Biochemist: Our target is a CheY-like response regulator receiver protein from Sphaerotilaceae, and our binder is a nanobody, numbered sequentially along its chain.

Target: MSTARRQVLYIEDEPLNAELMQALFEQRPHLDLVIAVDGAQAFALGPTIRPVLLLVDLRLPDCLGSELLPLLRLRFGWRQVPAVAVTAEHGFGGGSGAFVEVWHKPLDLDHVLQRLDEWLPPD

Starting nanobody: QVQLVESGGGLVQPGRSLRLSCAASGYTISGLIAAWYRQAPGKQRELVASIDSDDITDYADSVKGRFTISRDNGKNTVYLQMNSLKPEDTAVYYCNVPRIRYWGQGTQVTVSS

Here is the predicted structure of the unmutated complex.
């Protein structure tokens, strides 16, 4: 029986934010966090992963995350994969429904874990 | 000053072709991710086609087989070849390079008999 963990793609260029999210995911061993540092790396990783959730930082060094998301969805067939916008910007209104939720920095860690447990419970 | 200027739109009959151009000035777009979007009256802007840094292309289902995105590195320009046009292709077409944070004014395509 396959024991492959369900993958979550996190697109984030700041190493400290990436380390924080990795620490949270260590508390949920059924989930595999895959990190891309920008849009270009997300495209490079896409053929080798099948994520069940996308966490997208809106400000990336090579693009806006909100403009990146539809391109990734078209390229890899991820239209049905839920996406969360992660942002320091408090005026962001959800990108016309492209994102199921917005997580504002600094992250509420209990909220993040609660959402992971709700959306991606262990088997 | 960075600009993206779309051109090549017009009024055409169903079944005809048009070629749209997106010329960049003030910034080199060779090798960058580029995309074409369209917005019909009363609808949200939708992704039509994209080309990545390796020139791999993707298309919305509604245009697959009829439209082709391409680029010319020497002219700093991205193209959309639109064949077998249908009335439902009527829209303003915009190009977008995600590295560049601005949108142009677009070019109108009207398909009508």
């Amino acid at each position: 029986m396959s024991t492959a963990r369900r993958q979550v793609l996190y697109i984030e260029d700041e190493p400290l934010n990436a380390e924080l999210m990795q620490a949270l995911f260590e508390q949920r061993p059924h989930l595999d966090l895959v990190i891309a540092v920008d849009g270009a790396q997300a495209f490079a990783l896409g053929p080798t992963i099948r994520p069940v959730l996308l966490l997208v930082d809106l400000r990336l060094p090579d693009c806006l995350g909100s403009e990146l998301l539809p391109l990734l969805r078209l390229r890899f067939g991820w239209r049905q994969v839920p996406a969360v916008a992660v942002t320091a910007e408090h005026g962001f209104g959800g990108g016309s429904g492209a994102f199921v939720e917005v997580w504002h920095k600094p992250l509420d860690l209990d909220h993040v874990l609660q959402r992971l447990d709700e959306w991606l419970p262990p088997d | 000053q960075v600009q993206l200027v779309e051109s090549g739109g017009g009024l055409v009959q169903p079944g005809r072709s048009l070629r749209l151009s997106c010329a960049a000035s003030g910034y080199t777009i060779s090798g960058l991710i580029a995309a074409w979007y369209r917005q019909a009256p009363g609808k949200q802007r939708e992704l039509v086609a994209s080309i990545d840094s390796d020139d791999i292309t993707d298309y919305a289902d509604s245009v697959k087989g009829r439209f082709t995105i391409s680029r010319d590195n020497g002219k700093n320009t991205v193209y959309l070849q639109m064949n077998s046009l249908k009335p439902e292709d009527t829209a303003v077409y915009y190009c977008n390079v995600p590295r560049i944070r601005y949108w142009g004014q677009g070019t109108q395509v009207t398909v009508s008999s």

Where is the site?

Structural biologist: Target helices supply hydrophobic Phe43, Leu68, Pro70, Leu71 and Leu74, plus charged Glu67 and Arg75. Its loops add Asp62, Cys63 and Arg79. All structures and binding effects we discuss are computed, not measured.

Biochemist: How would you characterise the impact of the first round's nanobody edits, Ile56 to Leu, Asn96 to Tyr and Arg101 to Tyr?

Structural biologist: The bound state is predicted to be greatly destabilised. Originally, Ile56 in CDR2 rests against target Arg75 and makes a backbone hydrogen bond to it, while Arg101 in CDR3 lies against target Leu64. The variant cannot be placed reliably, so the starting design remains the current lead.

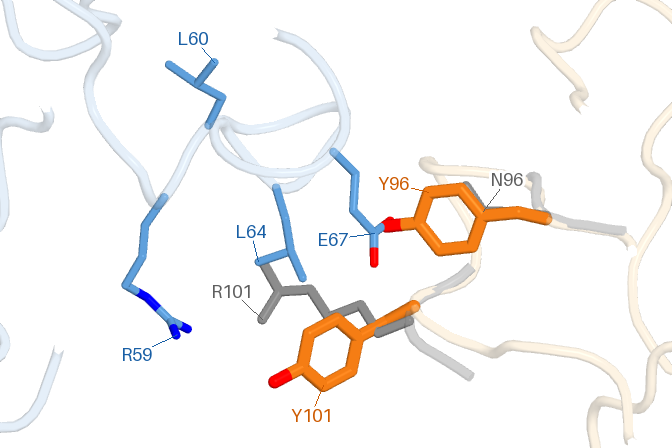
Arg101 to Tyr and Asn96 to Tyr overlaid on the earlier pose, with old side chains gray, new ones orange, and target Arg59, Leu64 and Glu67 blue. Dashes in these pictures mark polar contacts in a single prediction; the discussion ignores those that don't recur across predictions.

Biochemist: Ser50 to Thr, Thr57 to Ser and Asn96 to Thr: keep or toss?

Structural biologist: Toss; predicted binding worsens sharply. Ser50 in CDR2 only grazes target Leu71 and Leu74, and the other two are equally marginal. Such faint contacts don't explain why mild edits leave no dependable pose.

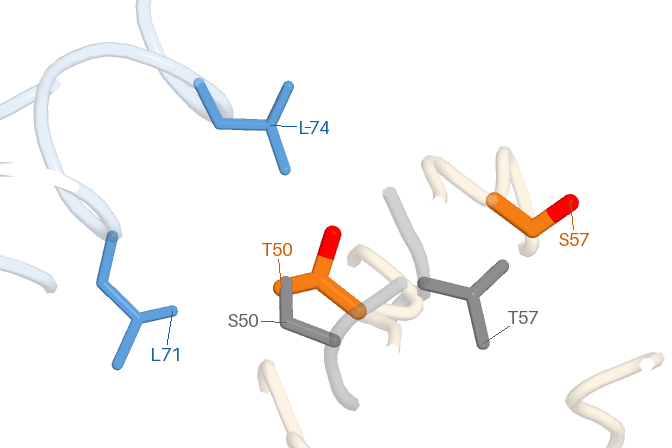
Ser50 to Thr and Thr57 to Ser, with target Leu71 and Leu74.

Biochemist: Is the variant with Ser50 to Gly, Ile56 to Thr and Arg99 to Gly worse than the current lead?

Structural biologist: Yes, far worse in the prediction, and its placement is uncertain. Glycine removes the Arg99 side chain, which hydrogen-bonds to the backbone of target Pro61 and leans on target Asp62.

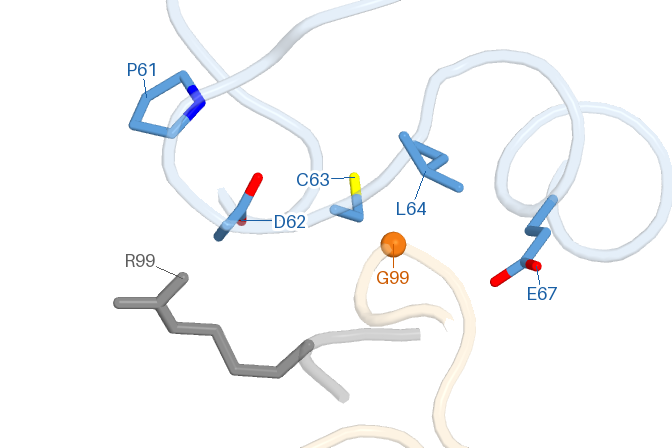
Arg99 to Gly overlaid on the earlier pose, with target Pro61 and Asp62.

Biochemist: Do Ala35 to Tyr, Pro98 to Ile and Arg101 to Gly cost us anything?

Structural biologist: Yes, much predicted binding is lost, with no clear pose. Ala35 in CDR1 and Pro98 in CDR3 both skim target Leu71, where larger replacements may not fit.

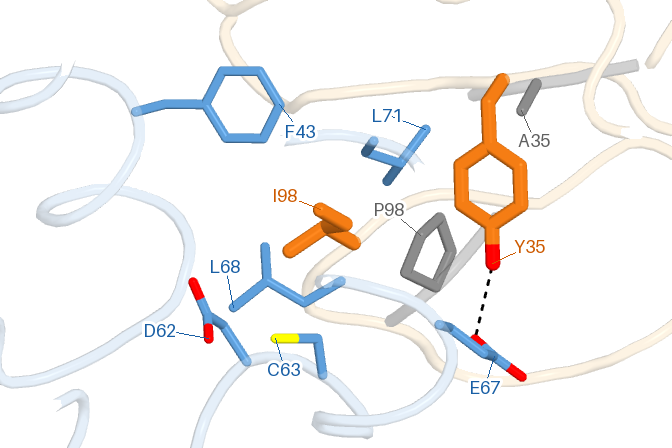
Pro98 to Ile and Ala35 to Tyr, with target Phe43, Cys63 and Leu71.

Biochemist: What do Pro98 to Ile, Arg99 to Gly and Arg101 to Gly do to the bound state?

Structural biologist: It is predicted to be destabilised. The arginines that meet target Asp62 and Leu64 are gone, and the pose is too uncertain to show what isoleucine offers in return.

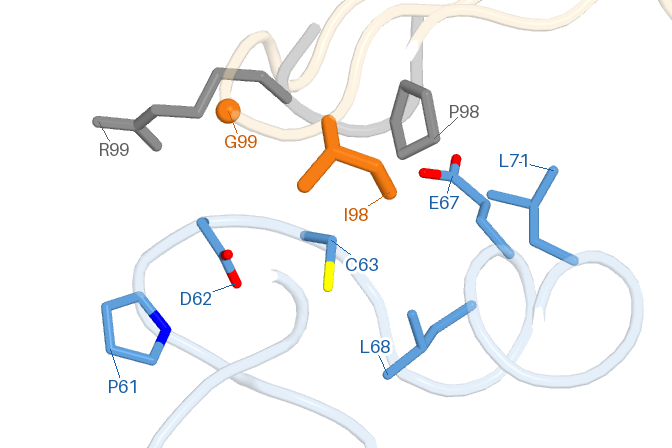
Pro98 to Ile and Arg99 to Gly, with target Asp62, Cys63 and Leu71.

Biochemist: Asp52 to Ser, Asn96 to Phe and Arg101 to Phe: keep or toss?

Structural biologist: Toss; computed binding is far poorer, with no trustworthy pose. Asp52 in CDR2 forms a salt bridge with target Arg75. Neutral serine cannot replace it, which may contribute.

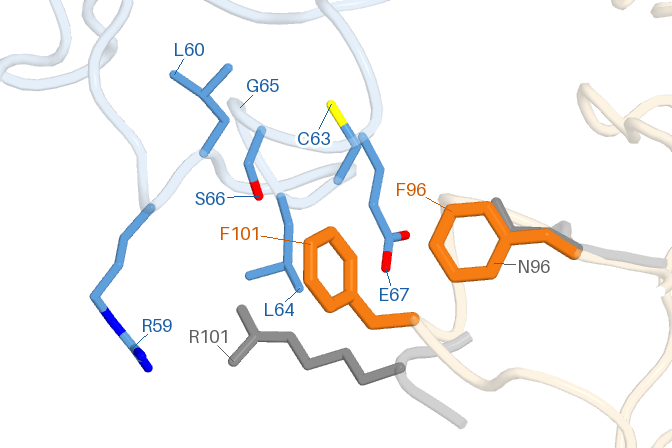
Arg101 to Phe and Asn96 to Phe overlaid on the earlier pose, with target Arg59, Leu64 and Glu67.

Biochemist: Is binding worse with Ile56 to Lys, Asp58 to Ala and Arg101 to Gln?

Structural biologist: No, it's predicted to be far better, and this becomes the current lead. Gln101 still meets target Leu64 but no longer puts a positive charge beside target Arg59, plausibly easing repulsion. Ala58 gives up a salt bridge to target Arg75 yet stays against it and Leu74, while Lys56 only brushes that arginine. No single edit can take the credit.

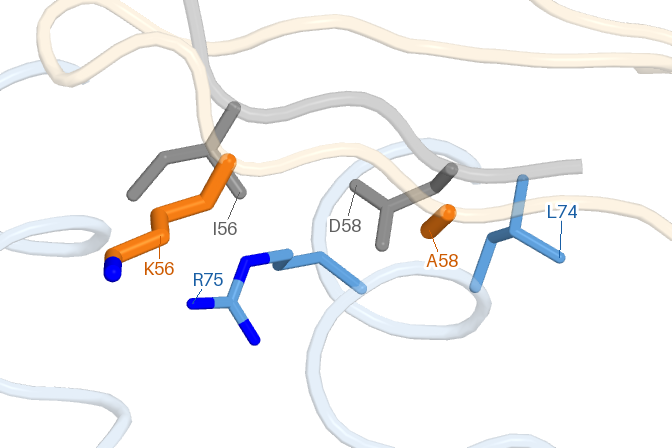
Asp58 to Ala and Ile56 to Lys, with target Leu74 and Arg75.

Biochemist: On that lead, do Lys56 to Arg, Pro98 to Ile and Arg99 to Ser cost anything?

Structural biologist: Yes, predicted binding falls. Arg56 presses against target Arg75, bringing like charges together. Pro98 rests on target Leu71 in the current lead, whereas Ile98 meets target Cys63 instead, and Ser99 scarcely reaches target Asp62.

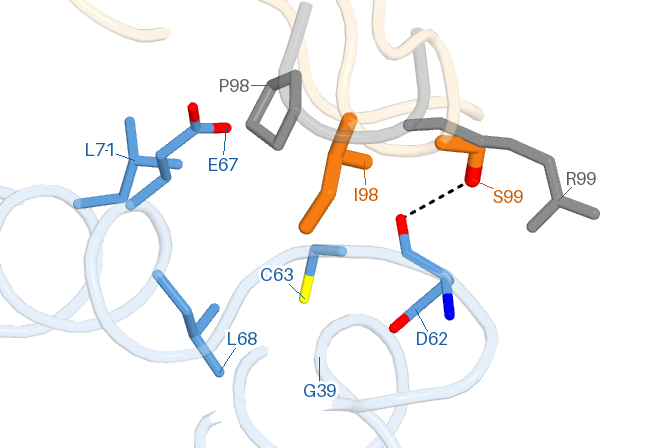
Pro98 to Ile and Arg99 to Ser, with target Asp62, Cys63 and Leu71.

Biochemist: How do Ala35 to Val, Ser50 to Met and Lys56 to Trp affect the complex?

Structural biologist: The modelled complex is destabilised, despite new contacts. Val35 meets target Leu71, Trp56 lies on target Arg75, and Met50 reaches both, plus target Phe43 and Leu74. But Ala58 loses its packing against target Arg75, and Pro98 against target Leu71, so the added bulk may displace existing contacts.

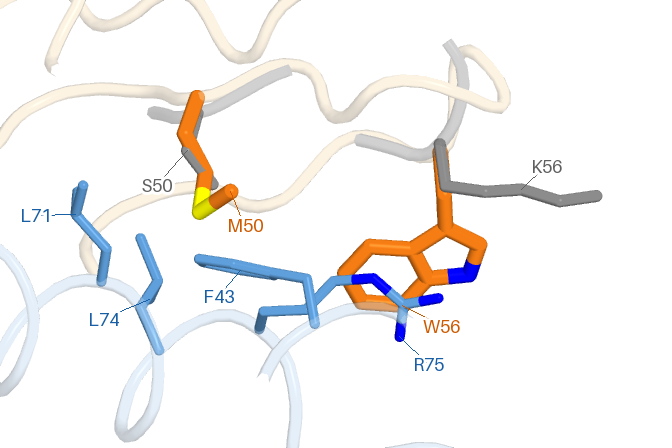
Ser50 to Met and Lys56 to Trp, with target Phe43, Leu71, Leu74 and Arg75.

Biochemist: Keep or toss Ile33 to Asp, Ala58 to Tyr and Tyr59 to Phe?

Structural biologist: Toss; expected binding drops steeply, and the pose is unresolved. Ile33 in CDR1 sits against target Phe43, probably a poor neighbour for a charge, and tyrosine may overfill Ala58's place.

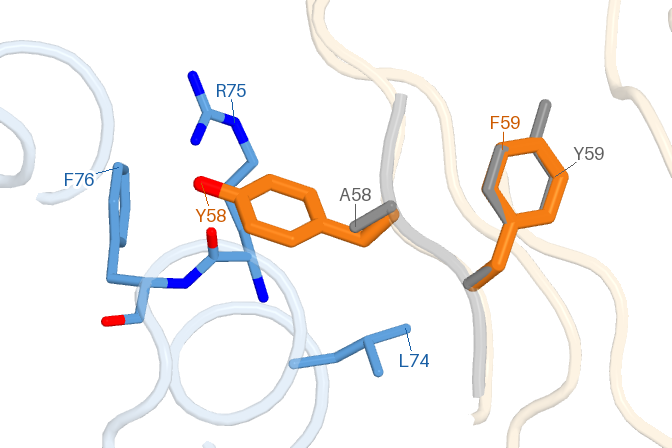
Ala58 to Tyr and Tyr59 to Phe overlaid on the earlier pose, with target Leu74, Arg75 and Phe76.

Biochemist: Are we worse off with Ala58 to Thr, Tyr59 to Phe and Arg99 to Ile?

Structural biologist: Yes, predicted binding is much worse. Branched threonine might crowd target Leu74 and Arg75, and isoleucine removes a positive charge beside target Asp62, though no reliable pose confirms either explanation.

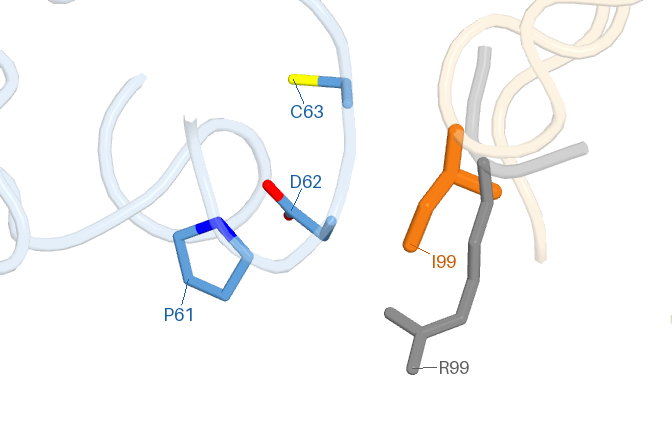
Arg99 to Ile overlaid on the earlier pose, with target Pro61, Asp62 and Cys63.

Biochemist: Is there a cost to Ser50 to Pro, Asn96 to Arg and Arg99 to Tyr?

Structural biologist: Yes, a large predicted loss, with no settled placement. Asn96 only skirts target Glu67. Arginine could in principle pair with that acid, but proline may distort the nanobody's strand at position 50.

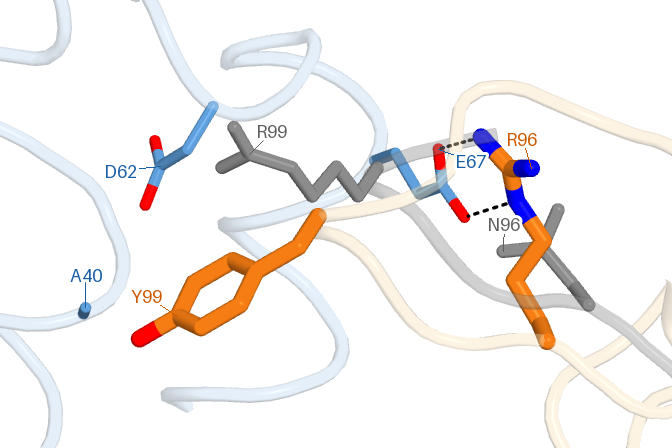
Arg99 to Tyr and Asn96 to Arg, with target Ala40, Asp62 and Glu67.

Biochemist: How would you characterise Ser50 to Asp, Asn96 to Ile and Pro98 to Asn?

Structural biologist: As strongly destabilising in the prediction. The new contacts are unknown, but Asp50 and Asn98 would bring polar groups toward target Leu71, where shedding water is probably costly.

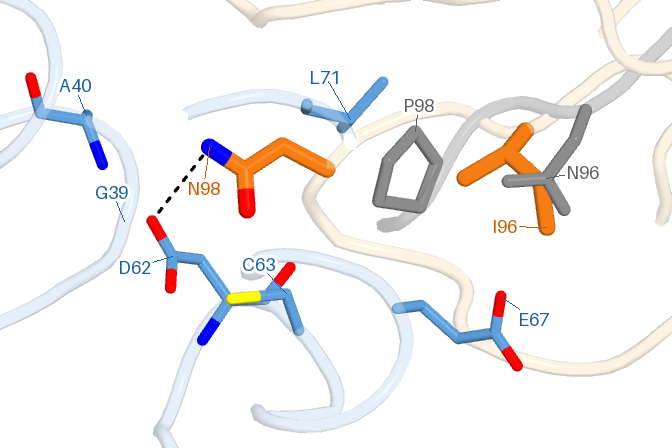
Pro98 to Asn and Asn96 to Ile, with target Cys63, Glu67 and Leu71.

Biochemist: Ile33 to Tyr, Tyr59 to Phe and Pro98 to Leu: keep or toss?

Structural biologist: Toss; modelled binding worsens greatly. Ile33 and Pro98, which meet target Phe43 and Leu71 respectively, both grow larger. Without a credible pose, the cause stays open.

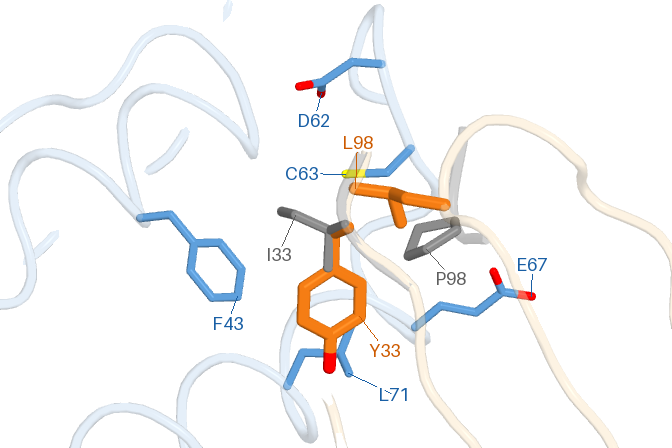
Pro98 to Leu and Ile33 to Tyr overlaid on the earlier pose, with target Phe43, Cys63 and Leu71.

Biochemist: Does the variant with Ser50 to Arg, Tyr59 to Arg and Pro98 to Gly trail the current lead?

Structural biologist: Yes, by a wide predicted margin, and its position is unclear. The edits put charges near hydrophobic target Leu74 and remove the ring resting on target Leu71, and either could hurt.

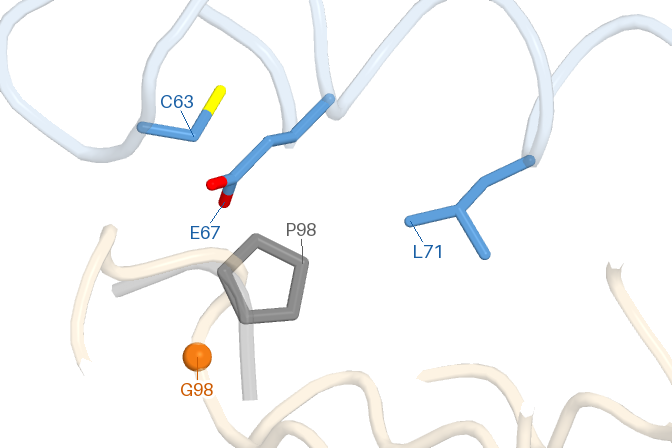
Pro98 to Gly overlaid on the earlier pose, with target Cys63, Glu67 and Leu71.

Biochemist: Do we lose anything with Ile33 to Asn, Ala58 to Pro and Arg99 to Ile?

Structural biologist: Yes, a great deal of computed binding, and no convincing pose emerges. Polar asparagine probably suits target Phe43 less than isoleucine does, and proline may strain the nanobody backbone facing target Leu74.

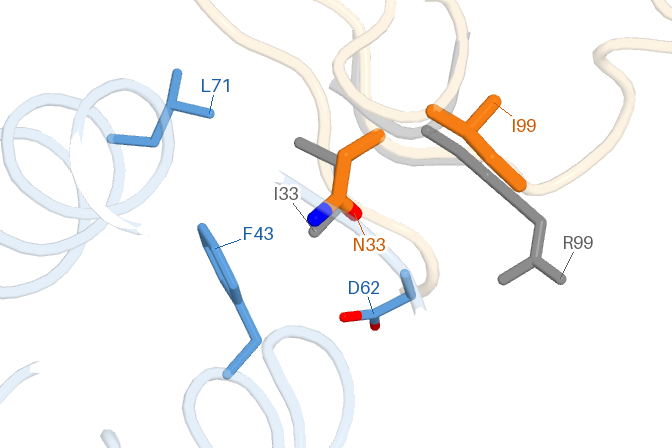
Arg99 to Ile and Ile33 to Asn overlaid on the earlier pose, with target Phe43, Asp62 and Leu71.

Biochemist: What is the impact of Pro98 to Leu, Arg99 to Gly and Gln101 to Gly?

Structural biologist: The bound state is predicted to be stabilised, so all three carry forward. Leu98 keeps proline's contact with target Leu71 and adds target Cys63, Glu67 and Leu68. Gly99 only grazes target Asp62, and Gly101 has no lasting contact. The same glycines accompany Ile98 in the fifth round's loss, hinting that leucine's shape fits better, although positions 56 and 58 also differ there.

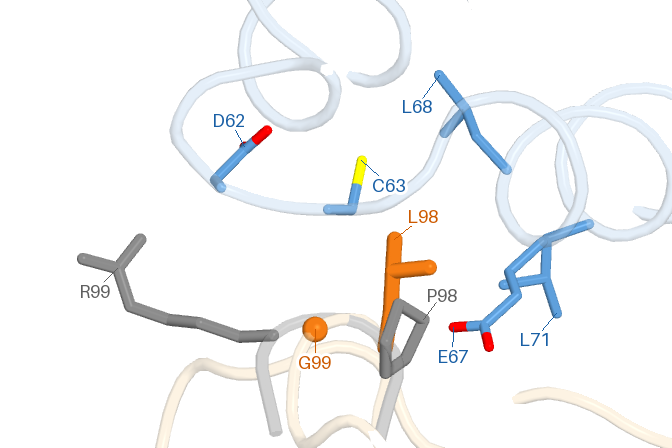
Pro98 to Leu and Arg99 to Gly, with target Cys63, Glu67, Leu68 and Leu71.

Biochemist: Which design is best overall?

Structural biologist: That one, with Lys56, Ala58, Leu98, Gly99 and Gly101, is predicted to bind far better than the start.

Final nanobody: QVQLVESGGGLVQPGRSLRLSCAASGYTISGLIAAWYRQAPGKQRELVASIDSDDKTAYADSVKGRFTISRDNGKNTVYLQMNSLKPEDTAVYYCNVLGIGYWGQGTQVTVSS

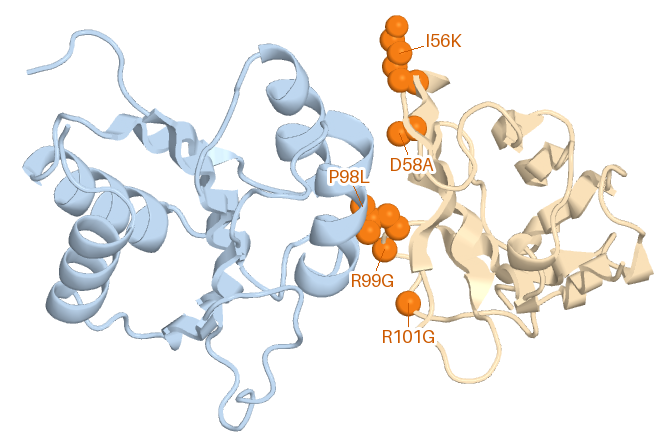
The final complex, with the target pale blue, the nanobody pale orange and side chains that differ from the start as orange spheres.

Biochemist: So what does this target want from a binder?

Structural biologist: The predictions favor aliphatic side chains on its helices: Ile33 on target Phe43, framework Leu47 on target Pro70, Leu71 and Leu74, and Leu98 among target Cys63, Glu67, Leu68 and Leu71. Around target Arg75 they favor acidic Asp52 for the salt bridge and small Ala58, with Lys56 accommodated alongside. Both improved designs have a neutral, non-aromatic residue at nanobody position 101.

They disfavor variants with polar residues at nanobody position 33, more bulk at 35 or 58, isoleucine at 98, or replacements for Ser50, Tyr59 or Asn96. Every round combines edits, so these preferences are inferences: even Leu98 appears in both a large predicted loss and a gain.